Student: The target is a bacterial DUF4440 domain-containing protein: MTEDEHAIRALVDTWMSASKAGDTQTLLGLMTDDMVFMTPDREPFGKQAFAAASQAQQGMRIEGTAEILELRVVGDWAFMRNRIDIRVWPPGTAEPIRHAGYTLTLAHKNAAGQWQLARDANLVGPKP

The starting design is a 63-residue minibinder: MTDKELLVIALKEAFEERIQGTMDDYDEDYGDQATEEDKAELYRALQAFKKDFIDNFKRLLAQ

Backbone model:
């Protein structure tokens, strides 16, 4: 496993732990300034909108996994194909909702040699 | 072929695989309830989404 592959896998691990902890500041540090999140049924949104949503949802309980199924590094760019399988407790509910599906995520290595998420295509949805 | 061009090709292939996986999940979860038109509409939406994402990435690479 290359140094870049190790760094990207560590980035995903940090993303998952920060997400579960509601650690918005850590999450913001893992993405580029021009990060764009895309889903099929919503308008694309950026880093500022992500931060607001993350802070509004602090205390939301999240359990589960994110698994890298494929990782390709090409120069200073990489893409990841991920399987997401999580349970989420919305505020004011006792029963979790399972969300599962795939993401395609692009990462870029900055001038300091740090990998950051740059684009994300999210095909994760609720599972019955 | 440049690194960026190779990456776009790989991403298109991976995205198509994920569309097929999403269609399979939909059929497994809702196949008894979904019409063929429901499935075709989802597929078209996912293909449009793929196009939008790839176009966005190409614009990013051109900067």
């Amino acid at each position: 496993m290359t140094e870049d592959e190790h760094a990207i896998r560590a980035l995903v691990d940090t993303w998952m732990s920060a997400s579960k902890a509601g650690d918005t500041q850590t999450l913001l540090g893992l993405m580029t300034d021009d990060m764009v999140f895309m889903t099929p049924d919503r308008e694309p949104f950026g880093k500022q909108a992500f931060a607001a949503a993350s802070q509004a949802q602090q205390g939301m309980r999240i359990e589960g996994t994110a698994e890298i199924l494929e990782l390709r590094v090409v120069g200073d760019w990489a893409f990841m194909r991920n399987r997401i399988d999580i349970r989420v407790w919305p505020p004011g509910t006792a029963e979790p909702i399972r969300h599962a599906g795939y993401t395609l995520t692009l990462a870029h290595k900055n001038a300091a040699g740090q990998w950051q998420l740059a684009r994300d295509a999210n095909l994760v949805g609720p599972k019955p | 072929m440049t690194d960026k061009e190779l990456l776009v090709i790989a991403l298109k292939e991976a995205f198509e695989e994920r569309i097929q996986g999403t269609m399979d999940d939909y059929d497994e979860d809702y196949g008894d309830q979904a019409t063929e038109e429901d499935k075709a509409e989802l597929y078209r939406a996912l293909q449009a989404f793929k196009k939008d994402f790839i176009d966005n990435f190409k614009r990013l690479l051109a900067q």

Where do they meet?

Tutor: Two binder helices lie across the target's strands and nearby loops. The target offers hydrophobic side chains, including Trp77, Phe79, Leu104 and Leu106, alongside positively charged Arg81, Arg83 and Lys127. All the structures and binding effects we discuss are predictions, not measurements.

Student: How does F15Y fare against the starting design, our first parent?

Tutor: It is predicted to fare far worse. In helix 1, binder Phe15 rests against target Leu104 and Ala121. Tyrosine keeps Leu104 but trades Ala121 for Phe79. Its hydroxyl may be hard to accommodate in these nonpolar surroundings.

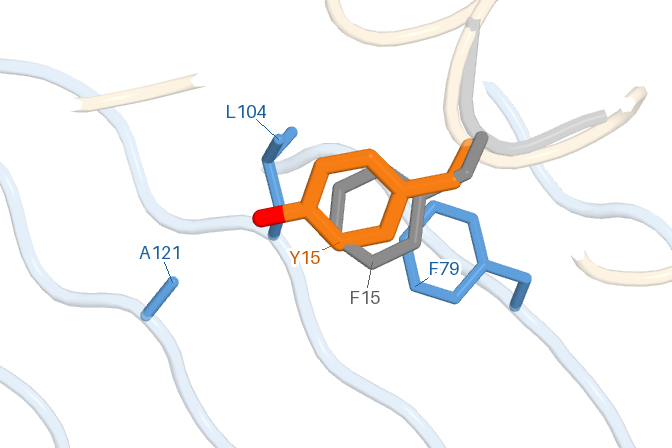
F15Y near target Phe79, Leu104 and Ala121, with the old binder overlaid on the new pose, the old side chain gray, the new orange and target residues blue. Dashes in these pictures mark polar contacts in a single prediction; a bond that most other predictions lack is treated as absent in the text.

Student: Before I order F49H, does it hurt binding?

Tutor: Yes, predicted binding suffers. In helix 2, binder Phe49 touches target Met38, Thr39, Pro40, Ala121 and Leu123. Histidine loses Leu123 and hydrogen-bonds to the target's Asn122 backbone, while binder Asp25 and Asp29 lose their salt bridges. The new bond apparently cannot make up for a smaller, more polar ring.

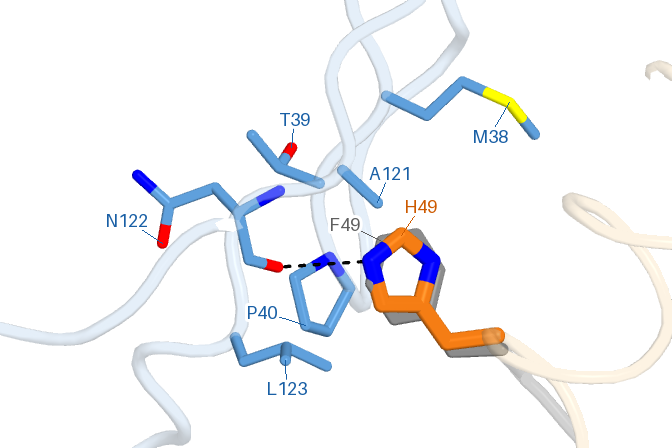
F49H among target Met38, Pro40, Ala121, Asn122 and Leu123.

Student: Does L7Y bind more tightly than the parent?

Tutor: No, far less tightly, by prediction. Binder Leu7, early in helix 1, nestles against target Val74, Trp77 and Phe79. The tyrosine design cannot be placed reliably, so its contacts offer no explanation.

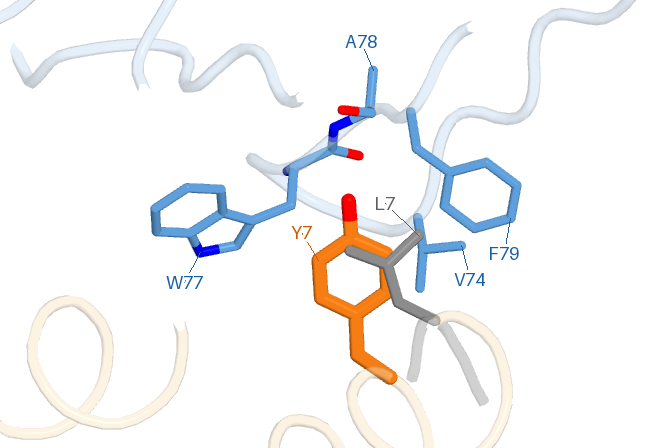
L7Y beside target Val74, Trp77, Ala78 and Phe79.

Student: True or false: G21N costs some binding.

Tutor: False; predicted binding is retained. Binder Gly21 in helix 1 only grazes target Tyr102. Asparagine's side chain makes fuller contact, but binder Leu11 loses target Phe79. With no net benefit, the parent keeps glycine.

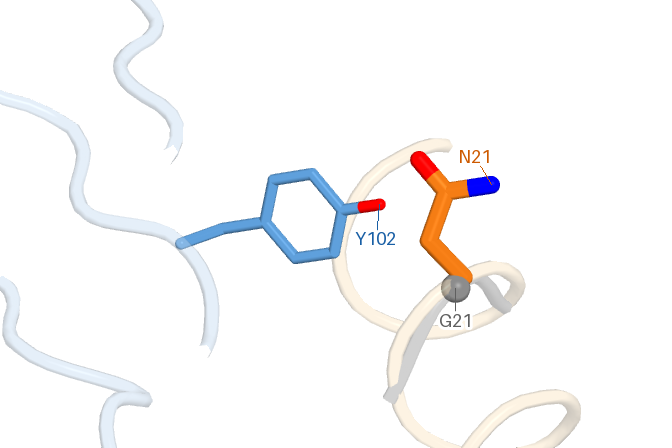
G21N beside target Tyr102.

Student: How does Y30L compare with the parent?

Tutor: About equally, in the prediction. Binder Tyr30 in helix 1 leans on the target's loop residue Pro128, whereas leucine finds no lasting partner. That ring contact seems dispensable, though the mutation is not kept.

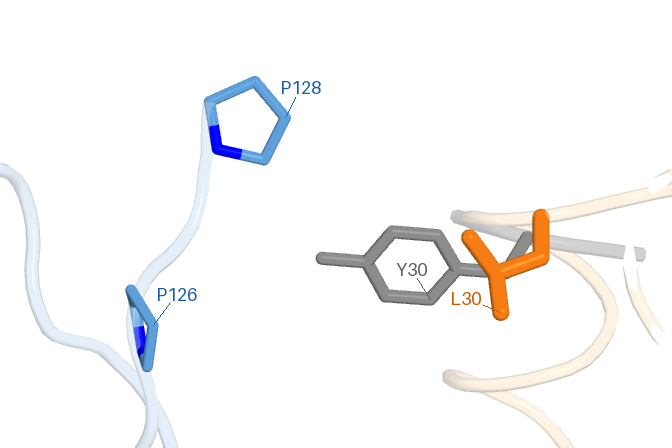
Y30L near target Pro126 and Pro128.

Student: If I order N56H, does binding suffer?

Tutor: Yes, it is expected to weaken. Binder Asn56 in helix 2 touches target Met38 and hydrogen-bonds to Arg119. Histidine keeps the former and loses the latter, suggesting that the amide is better placed to accept arginine's hydrogen bond.

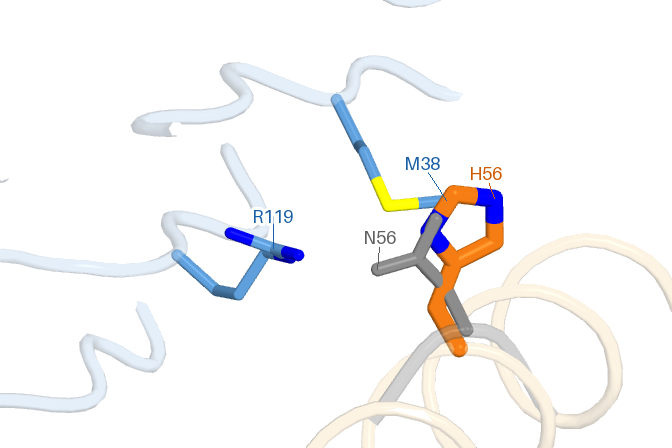
N56H with target Met38 and Arg119.

Student: Is L7N a tighter binder than the parent?

Tutor: No, it is predicted to be far weaker. Leucine's contacts with target Val74, Trp77 and Phe79 give way to an uncertain placement. This parent may depend on packing that a short polar amide cannot supply.

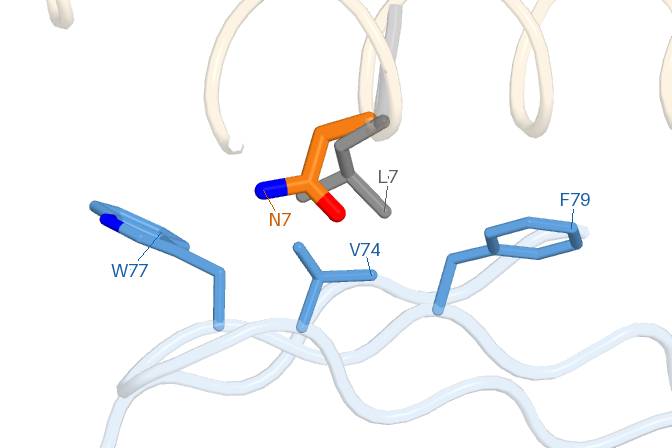
L7N overlaid on the parent's pose, with target Val74, Trp77 and Phe79.

Student: True or false: L7D gives up some binding.

Tutor: True, the predicted loss is large. No dependable bound arrangement emerges. In leucine's place, aspartate would hold a charge against the same hydrophobic target patch, where shedding water is probably costly.

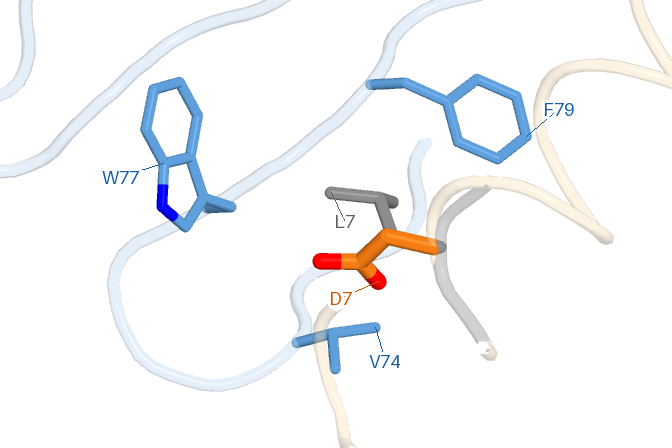
L7D overlaid on the parent's pose, with target Val74, Trp77 and Phe79.

Student: How does D25E fare?

Tutor: Better, by prediction, and it becomes the parent. Binder Asp25 in helix 1 forms a salt bridge with target Arg83; the longer glutamate gives that up and just brushes target Tyr102 and Lys127. Meanwhile, binder Arg18 trades target Leu104 for Leu123 and no longer sits close to Arg81. Reduced repulsion between those arginines may help, but glutamate's own contacts don't explain the gain.

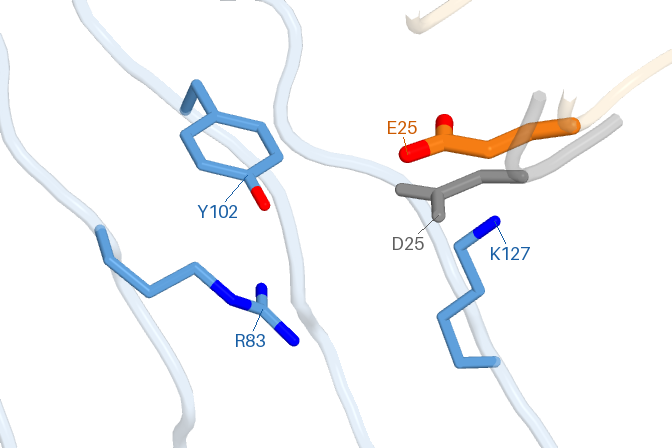
D25E with target Arg83, Tyr102 and Lys127.

Student: Before F57R goes on my order sheet, does it hurt binding?

Tutor: Yes, predicted binding falls sharply. Binder Phe57 in helix 2 lies against target Trp77 and Leu106, and the arginine design has no reliable placement. A flexible, charged side chain is probably a poor substitute for a ring on this nonpolar surface.

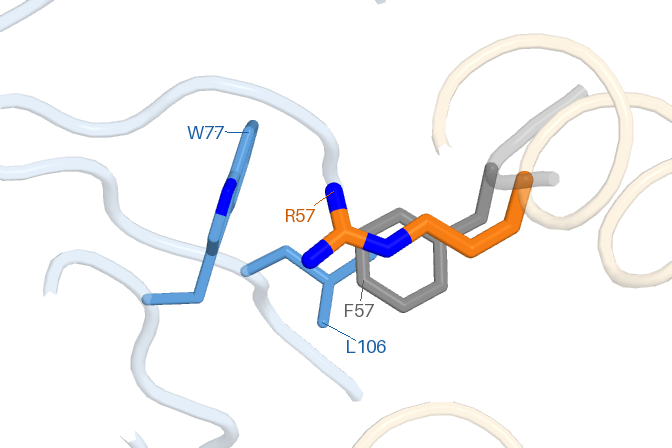
F57R overlaid on the parent's pose, with target Trp77 and Leu106.

Student: Does R18K bind more tightly than the parent?

Tutor: No, far less tightly in the prediction. Binder Arg18 in helix 1 touches target Tyr102 and Leu123. Lysine keeps both, adds Thr103 and Leu104, and hydrogen-bonds to the target backbone at Tyr102 and Ala121. These added contacts don't explain the loss, although partly burying lysine's concentrated charge could be expensive.

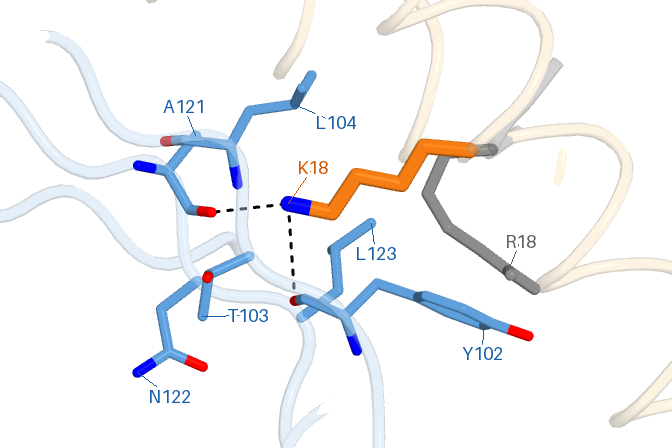
R18K among target Tyr102, Thr103, Leu104, Ala121 and Leu123.

Student: True or false: A10L costs binding.

Tutor: False; it gains predicted binding and joins D25E in the parent. Both alanine and leucine at this helix 1 position touch target Arg72, and binder Glu17 gains a salt bridge with target Arg81. Leucine may cover Arg72's hydrocarbon stem better, or the benefit may be indirect.

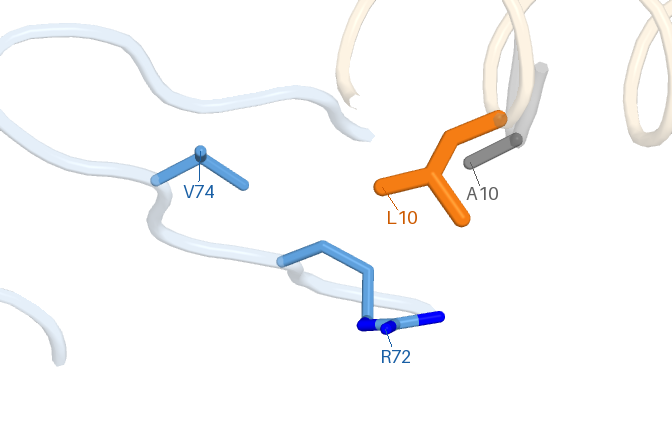
A10L near target Arg72 and Val74.

Student: How does F53Y do against that parent?

Tutor: It is predicted to do worse. Binder Phe53 in helix 2 contacts target Met38, Arg119, Asp120 and Ala121. Tyrosine keeps these, adds Leu104, and hydrogen-bonds to the target backbone at Leu104 and Arg119, while binder Glu17 loses its salt bridge. The new bonds may not repay the cost of taking a hydroxyl out of water.

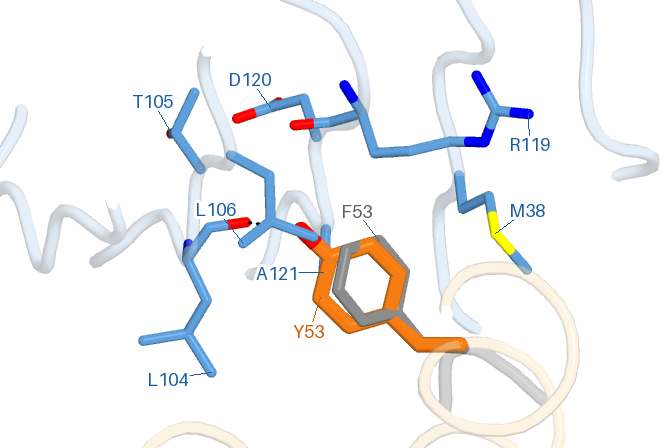
F53Y among target Met38, Leu104, Arg119, Asp120 and Ala121.

Student: Would ordering R18V mean weaker binding?

Tutor: No, it is predicted to help, and it is carried forward. Binder Arg18 touches target Tyr102 and Leu123; valine sits against Tyr102 and Arg81. Binder Leu7 gains target Phe79, binder Ala14 gains target Leu104, and binder Glu25 pairs with target Arg83, though some contacts go, including binder Glu17's salt bridge. A compact, neutral residue plausibly suits this positive neighbourhood better than arginine or lysine.

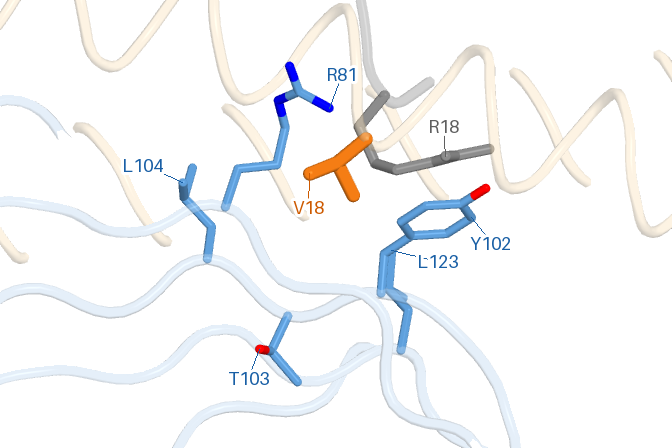
R18V near target Arg81, Tyr102, Leu104 and Leu123.

Student: Does F57L tighten binding?

Tutor: No, modelled binding is about as tight, so phenylalanine stays. Leucine keeps target Leu106 but lets go of Trp77, and binder Leu11 and Phe53 lose some packing. Taken with F57R, this suggests that hydrophobic character matters more here than the ring.

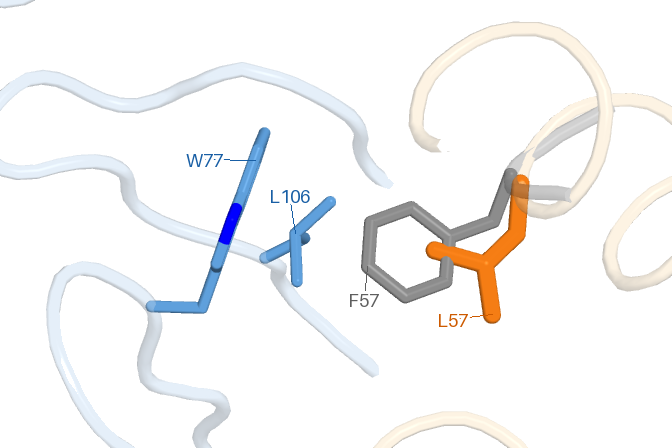
F57L beside target Trp77 and Leu106.

Student: True or false: L7K sacrifices some binding.

Tutor: False; predicted binding holds, and the parent is unchanged. Lysine keeps leucine's contacts with target Val74 and Trp77 but loses Phe79. Its long stem may provide packing while its charge reaches water. This parent may also be more forgiving than the starting design.

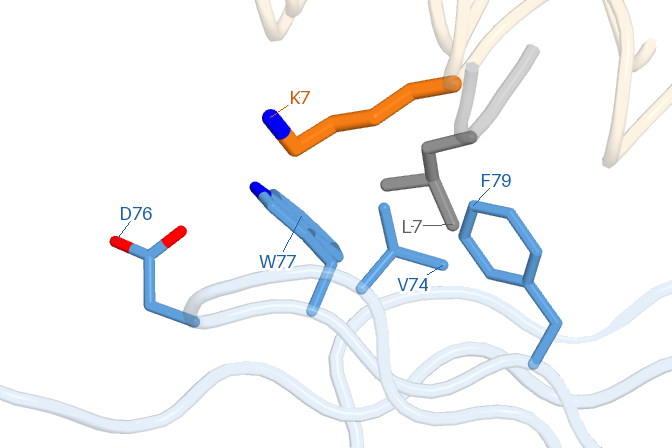
L7K with target Val74, Asp76, Trp77 and Phe79.

Student: How does L7F fare?

Tutor: About equally, by prediction, so leucine stays. Phenylalanine keeps target Val74, Trp77 and Phe79 and adds Ala78, so a ring can fit. L7Y has a different parent, however, so we cannot blame its result on the hydroxyl alone.

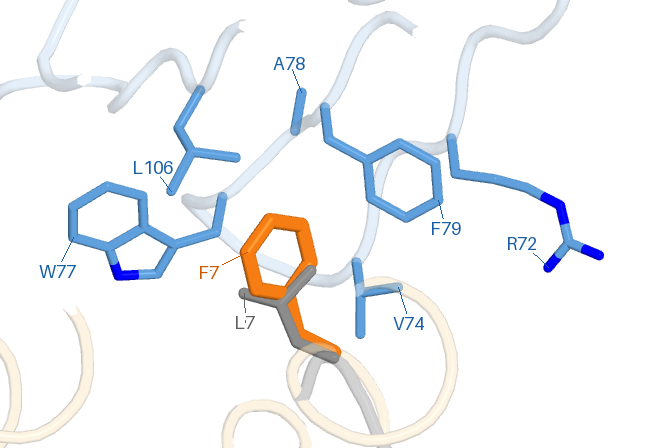
L7F among target Val74, Trp77, Ala78 and Phe79.

Student: Which design ranks best overall?

Tutor: The one carrying D25E, A10L and R18V, predicted to be far better than the start, with a confidently modelled interface: MTDKELLVILLKEAFEEVIQGTMDEYDEDYGDQATEEDKAELYRALQAFKKDFIDNFKRLLAQ

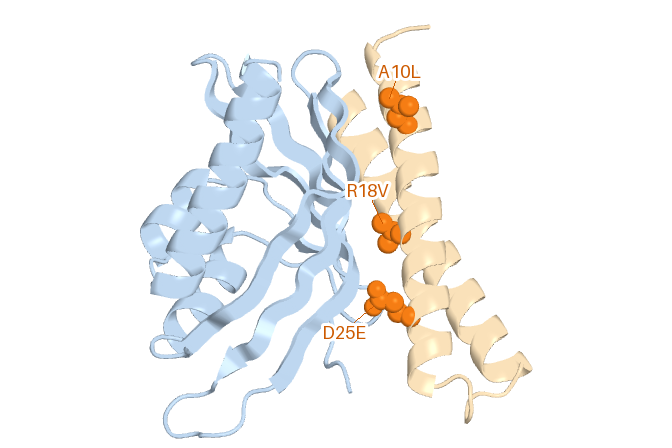
The final complex, with the target pale blue, the binder pale orange and the A10L, R18V and D25E side chains as orange spheres.

Student: So what does this target want from a binder?

Tutor: The predictions favor a hydrophobic face with acidic residues at its edge. On the binder, that means phenylalanine at 15, 49 and 53, phenylalanine or leucine at 57, leucine over alanine at 10, and compact valine at 18. Position 7 accepts leucine, phenylalanine or lysine in the best design, while tyrosine, asparagine and aspartate fare badly in the starting one.

Among polar residues, they favor binder Asn56 beside target Arg119, and binder Glu25, which in the final model forms salt bridges with target Arg83 and Lys127. They argue against positive charge at binder positions 18 and 57, and against more polar rings at 15, 49 and 53, even when those add hydrogen bonds.